# Fitting a nanobody to a chemosensory protein

A largely helical protein surface poses a mixed chemical problem. Its nonpolar side chains offer area to bury, but the polar and charged groups among them need water or new partners. Here the surface belongs to a chemosensory protein from the butterfly family Pieridae, and the binder is a nanobody. Every structure and outcome below is computed, and none is measured.

Target sequence: MFISIITCLLLSPAIFGYDEKYNNVDVDKIISDDTLLLNYINCFLDKGPCDSDFAQDYRDMLPEVIATACGKCTDIQKKNVRKIITVIFEKKTVLAAELQAKYDPESKYQDKIAALMKDD

Starting nanobody: QLQLVESGGGLVQAGGSLRLSCTASGFTDIAGWFRQGPGKEREFVASIEWSDGSLYYADSVKGRFTISRDNAKNTLYLQMNSLKSEDTAVYYCAALERSPESRYYFKIYWGKGTRVTVSS

Numbering is sequential along each chain and follows no antibody scheme. Each candidate edits the current lead, initially the starting nanobody, and replaces it only if predicted to bind better.

## 1. Arg98Trp and Arg103Leu

With Arg98Trp and Arg103Leu, predicted binding gets worse. Binder Arg98 hydrogen-bonds to target Thr93 and the Phe89 backbone, while binder Arg103 forms a salt bridge with target Glu90. Tryptophan merely rests against Phe89, and leucine grazes it. The lost polar links probably matter, though neither edit is tested alone.

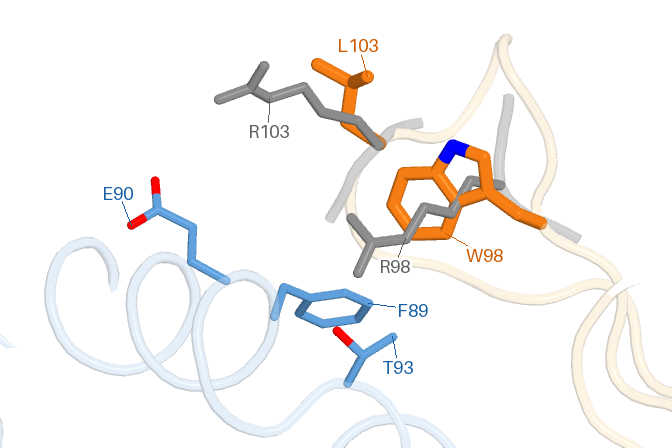
Arg98Trp and Arg103Leu, with old side chains gray, new ones orange, and target Phe89, Glu90 and Thr93 blue. These views use one predicted model apiece and draw its polar contacts as dashes; the description keeps to bonds found in a majority of the models.

## 2. Ala31Leu and Glu101Leu

Judged against the current lead, the variant with Ala31Leu and Glu101Leu has a firmer predicted hold. Binder position 31 makes no lasting target contact with either residue. Binder Glu101 brushes target Lys118, and leucine brushes both that residue and Ala114. Such light contacts do not explain the gain. Both edits are carried forward.

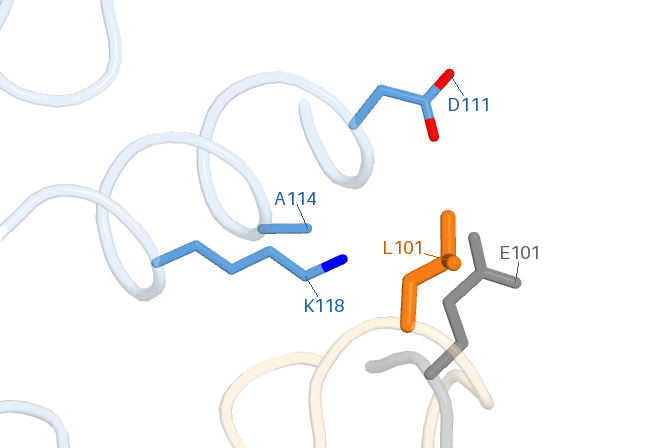
Glu101Leu with target Asp111, Ala114 and Lys118.

## 3. Ile108Gly

If the binder takes on Ile108Gly, its engagement is expected to be severely impaired. The backbone hydrogen bond to target Ser107 survives, but packing against target Gln100 disappears. Glycine probably leaves a gap and may also loosen the binding loop.

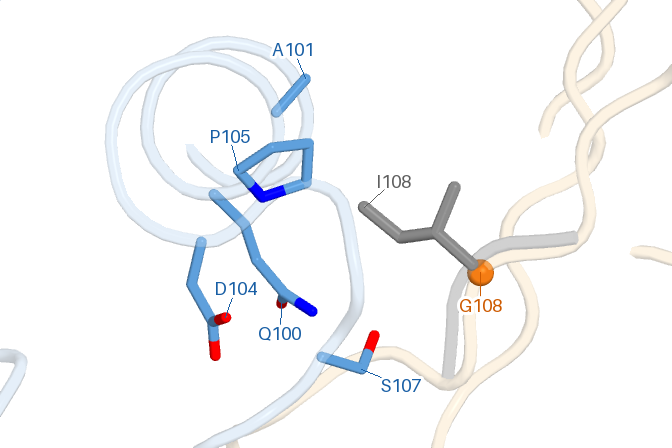
Ile108Gly with target Gln100, Ala101 and Ser107.

## 4. Glu97Arg

When it comes to Glu97Arg, computed binding gets better. Neither side chain touches the target steadily, although binder Leu101 now meets target Gln110. The charge reversal may act through longer-range electrostatics or loop shape. The edit joins the current lead.

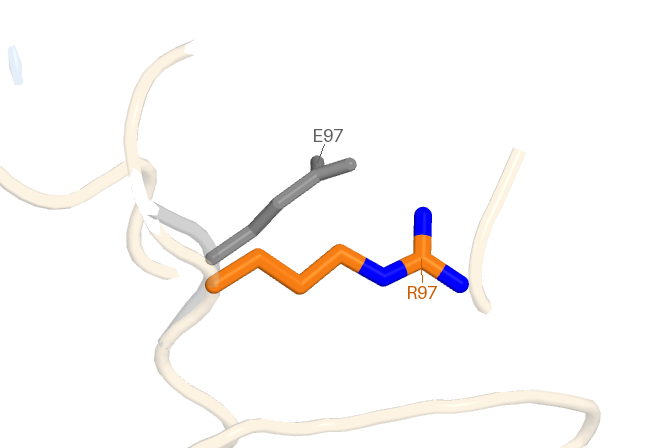
Glu97Arg, with no target residue near enough to draw.

## 5. Phe106Asn

The Phe106Asn variant's modelled hold is far looser than the current lead's. The phenylalanine ring lies against target Phe89, Ala96, Ala97 and Gln100. Asparagine keeps the backbone hydrogen bonds but loses this packing, which suggests that a small polar amide is poor cover for a mostly nonpolar patch.

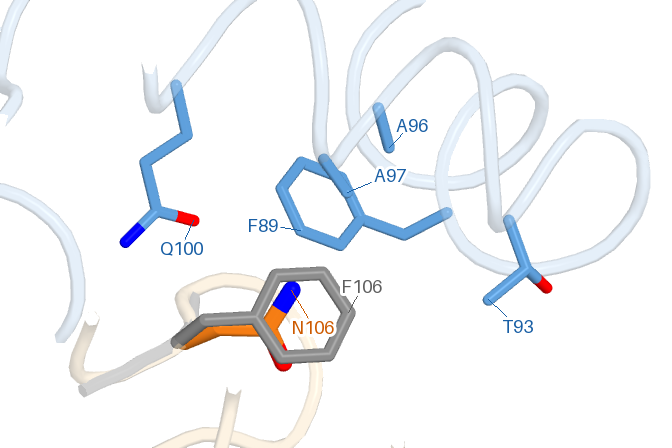
Phe106Asn with target Phe89, Ala96, Ala97 and Gln100.

## 6. Glu49His and Tyr105Ser

Taking on Glu49His and Tyr105Ser is predicted to impair engagement. Histidine sits more snugly than glutamate against target Thr93 and Val94. Serine, however, gives up tyrosine's hydrogen bond to target Asp104 and its packing across target Gln100, Asp104, Tyr109, Gln110 and Ile113. That loss is a plausible cause, but the pair does not isolate it.

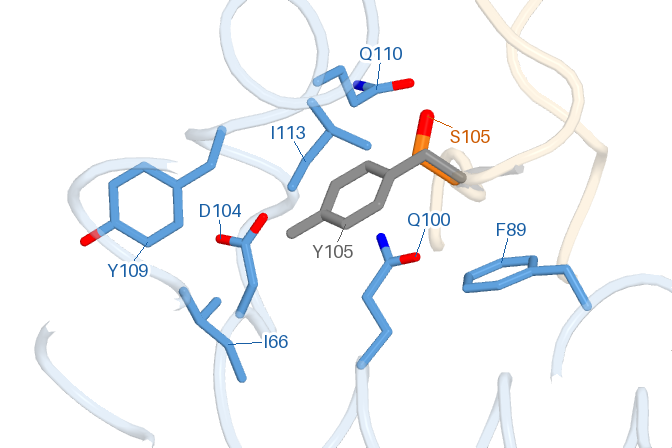
Tyr105Ser with target Gln100, Asp104, Tyr109, Gln110 and Ile113.

## 7. Ile30Trp

With Ile30Trp, predicted binding gets worse. Isoleucine nestles against target Thr93 and Val94, whereas tryptophan only skims Thr93. The larger side chain makes less contact, perhaps because its rigid rings cannot fit the same space.

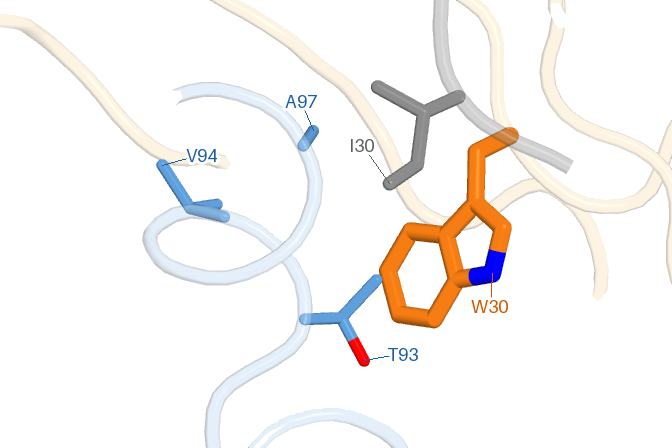
Ile30Trp with target Thr93, Val94 and Ala97.

## 8. Glu49Leu

Judged against the current lead, the Glu49Leu variant's computed hold is firmer. Both side chains only graze target Thr93 and Val94, so no new contact explains the result. Removing a charge beside the nonpolar valine may lower the cost of displacing water. The edit is carried forward.

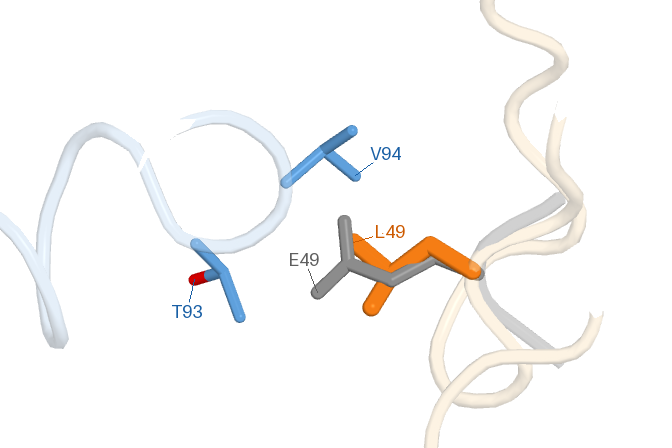
Glu49Leu with target Thr93 and Val94.

## 9. Ile108Leu

If the binder takes on Ile108Leu, its engagement is expected to be roughly preserved. Leucine keeps the packing against target Gln100 and Ala101 and the backbone bond to target Ser107, and also reaches target Pro105. Either aliphatic shape apparently serves, and the current lead keeps isoleucine.

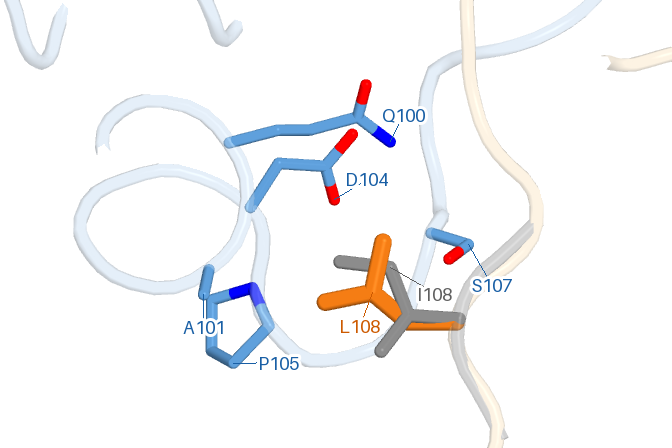
Ile108Leu with target Gln100, Ala101, Pro105 and Ser107.

## 10. Tyr105Asn

When it comes to Tyr105Asn, modelled binding gets worse. In the current lead, tyrosine hydrogen-bonds to target Asp104 and to the target backbone at Lys108, Tyr109 and Gln110. Asparagine retains only the Gln110 bond and packing against target Gln110 and Ile113. It seems too small to span this site.

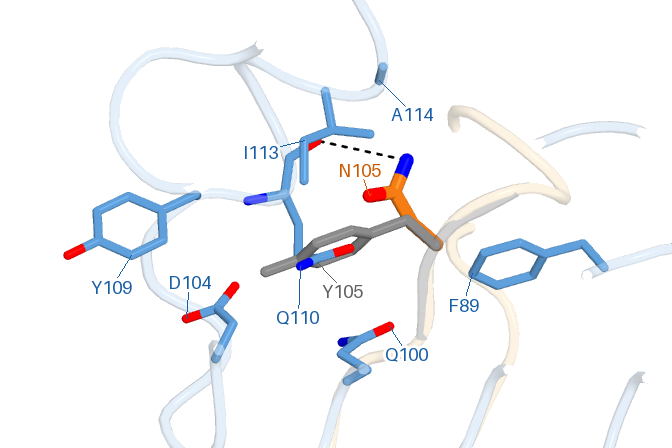
Tyr105Asn with target Asp104, Tyr109, Gln110 and Ile113.

## 11. Tyr105Gln

The Tyr105Gln variant's predicted hold is looser than the current lead's. Although longer than asparagine, glutamine makes the same reduced set of contacts with target Gln110 and Ile113. Tyrosine's advantage therefore probably lies in combining a broad ring with a hydroxyl at its tip.

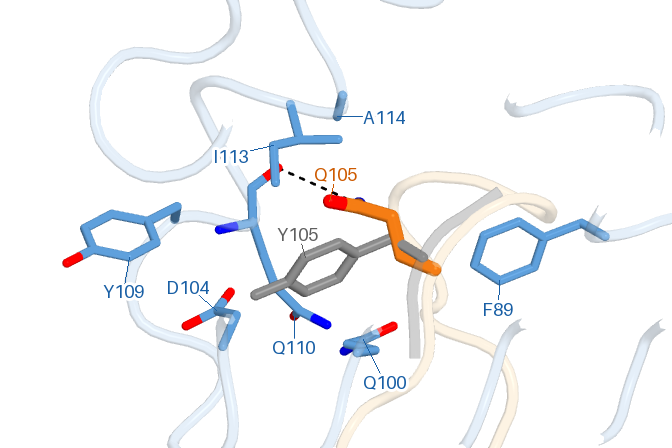
Tyr105Gln with target Asp104, Tyr109, Gln110 and Ile113.

## 12. Ser99Ile

Adopting Ser99Ile is expected to impair engagement. Both residues lie against target Gln110, but only serine hydrogen-bonds to it. Nearby, binder Leu101, Ser102 and Tyr105 each lose a contact, so the added bulk may also disturb the loop.

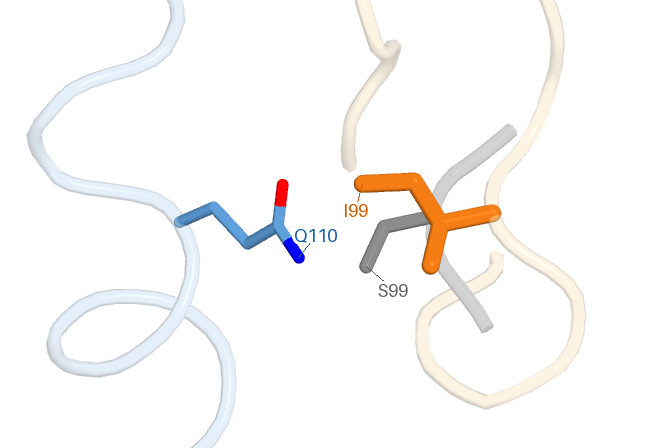
Ser99Ile with target Gln110.

## 13. Leu96Phe and Tyr104Phe

With Leu96Phe and Tyr104Phe, computed binding stays about where it was. Binder position 96 keeps its contact with target Ala97 and adds Ala101, while binder position 104 loses its packing and hydrogen bond with target Glu90. The effects could be small or could cancel. Neither edit is kept.

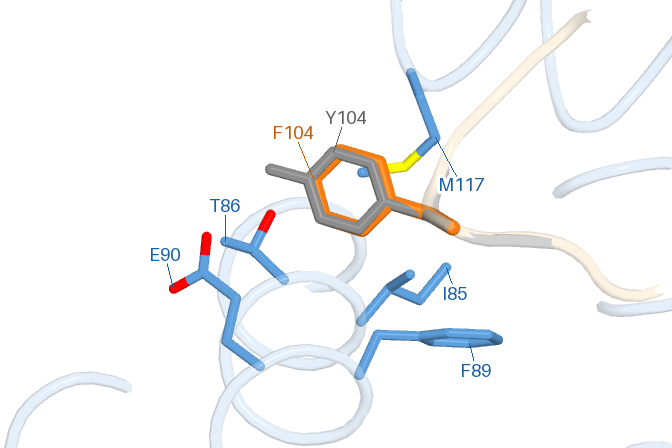
Tyr104Phe with target Ile85, Thr86, Phe89, Glu90 and Met117.

## 14. Tyr104Phe

Judged against the current lead, Tyr104Phe alone gives a modelled hold neither clearly firmer nor looser. The ring still covers target Ile85, Thr86, Phe89 and Met117. The hydroxyl's bond to target Glu90 appears dispensable, perhaps because binder Arg103 now forms a salt bridge there. Tyrosine stays.

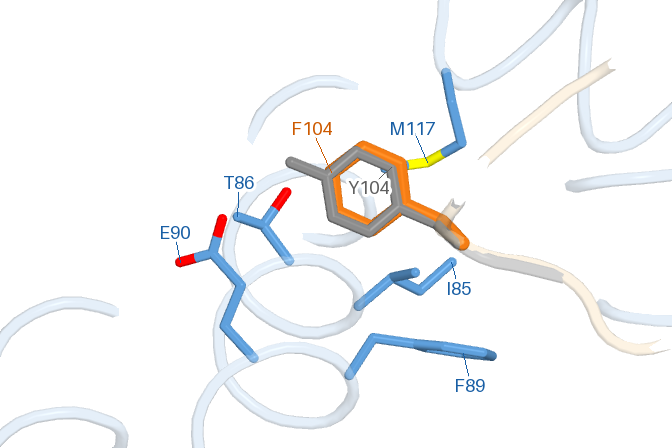
Tyr104Phe beside target Ile85, Thr86, Phe89, Glu90 and Met117.

## 15. Ser47Phe

If the binder takes on Ser47Phe, its predicted engagement is essentially preserved. Serine scarcely reaches target Val94, whereas phenylalanine covers both Val94 and Ala97. However, binder Ile30 and Phe44 lose their packing against Val94, so the ring may simply trade contacts. Serine stays.

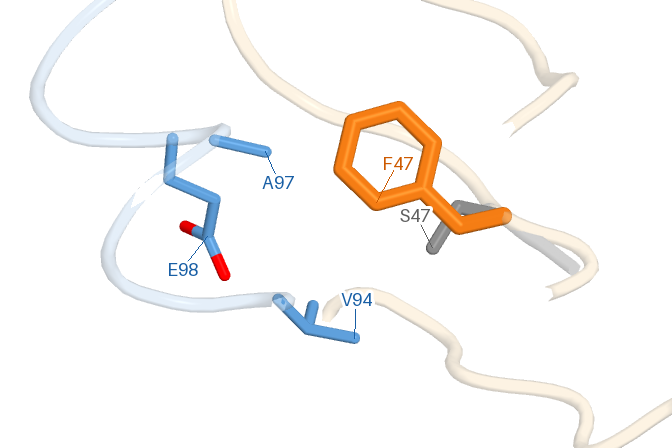
Ser47Phe with target Val94, Ala97 and Glu98.

## 16. Leu96Val and Phe106Val

When it comes to Leu96Val and Phe106Val, predicted binding gets far worse. Binder position 96 still meets target Ala97, but binder position 106 loses target Ala96, and binder Tyr104 loses target Phe89. Removing the ring is the likelier cause, given candidate 5, although Leu96Val may contribute. Neither edit is kept.

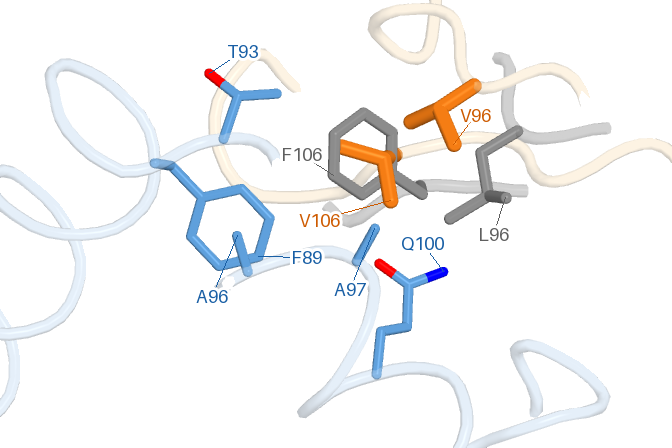
Phe106Val and Leu96Val with target Phe89, Ala96, Ala97 and Gln100.

## What this target wants from a binder

The best design overall is candidate 8, which carries Ala31Leu, Glu49Leu, Glu97Arg and Glu101Leu. Its predicted binding is far better than the starting nanobody's, and its interface is modelled with confidence.

Final nanobody: QLQLVESGGGLVQAGGSLRLSCTASGFTDILGWFRQGPGKEREFVASILWSDGSLYYADSVKGRFTISRDNAKNTLYLQMNSLKSEDTAVYYCAALRRSPLSRYYFKIYWGKGTRVTVSS

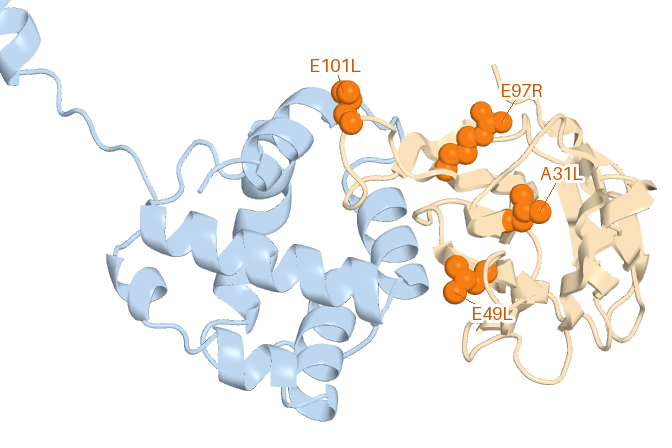
The final complex, with the target pale blue, the binder pale orange and side chains that differ from the start as orange spheres.

The predictions favor an interface carried by the binder's long third loop. Its Phe106 covers the nonpolar patch at target Phe89, Ala96 and Ala97, and its Tyr105 combines broad packing with hydrogen bonds around target Asp104. On the binder, position 108 suits isoleucine or leucine, position 104 accepts tyrosine or phenylalanine, and position 99 prefers hydrogen-bonding serine to isoleucine.

Outside this core, each favored candidate replaces a binder glutamate that makes little or no target contact, although Glu101Leu is never separated from Ala31Leu. The predictions argue against shrinking binder residues 105, 106 or 108, placing tryptophan at 30, or exchanging both Arg98 and Arg103 for nonpolar residues. Extra aromatic bulk at binder position 47 or 96 brings no evident predicted gain.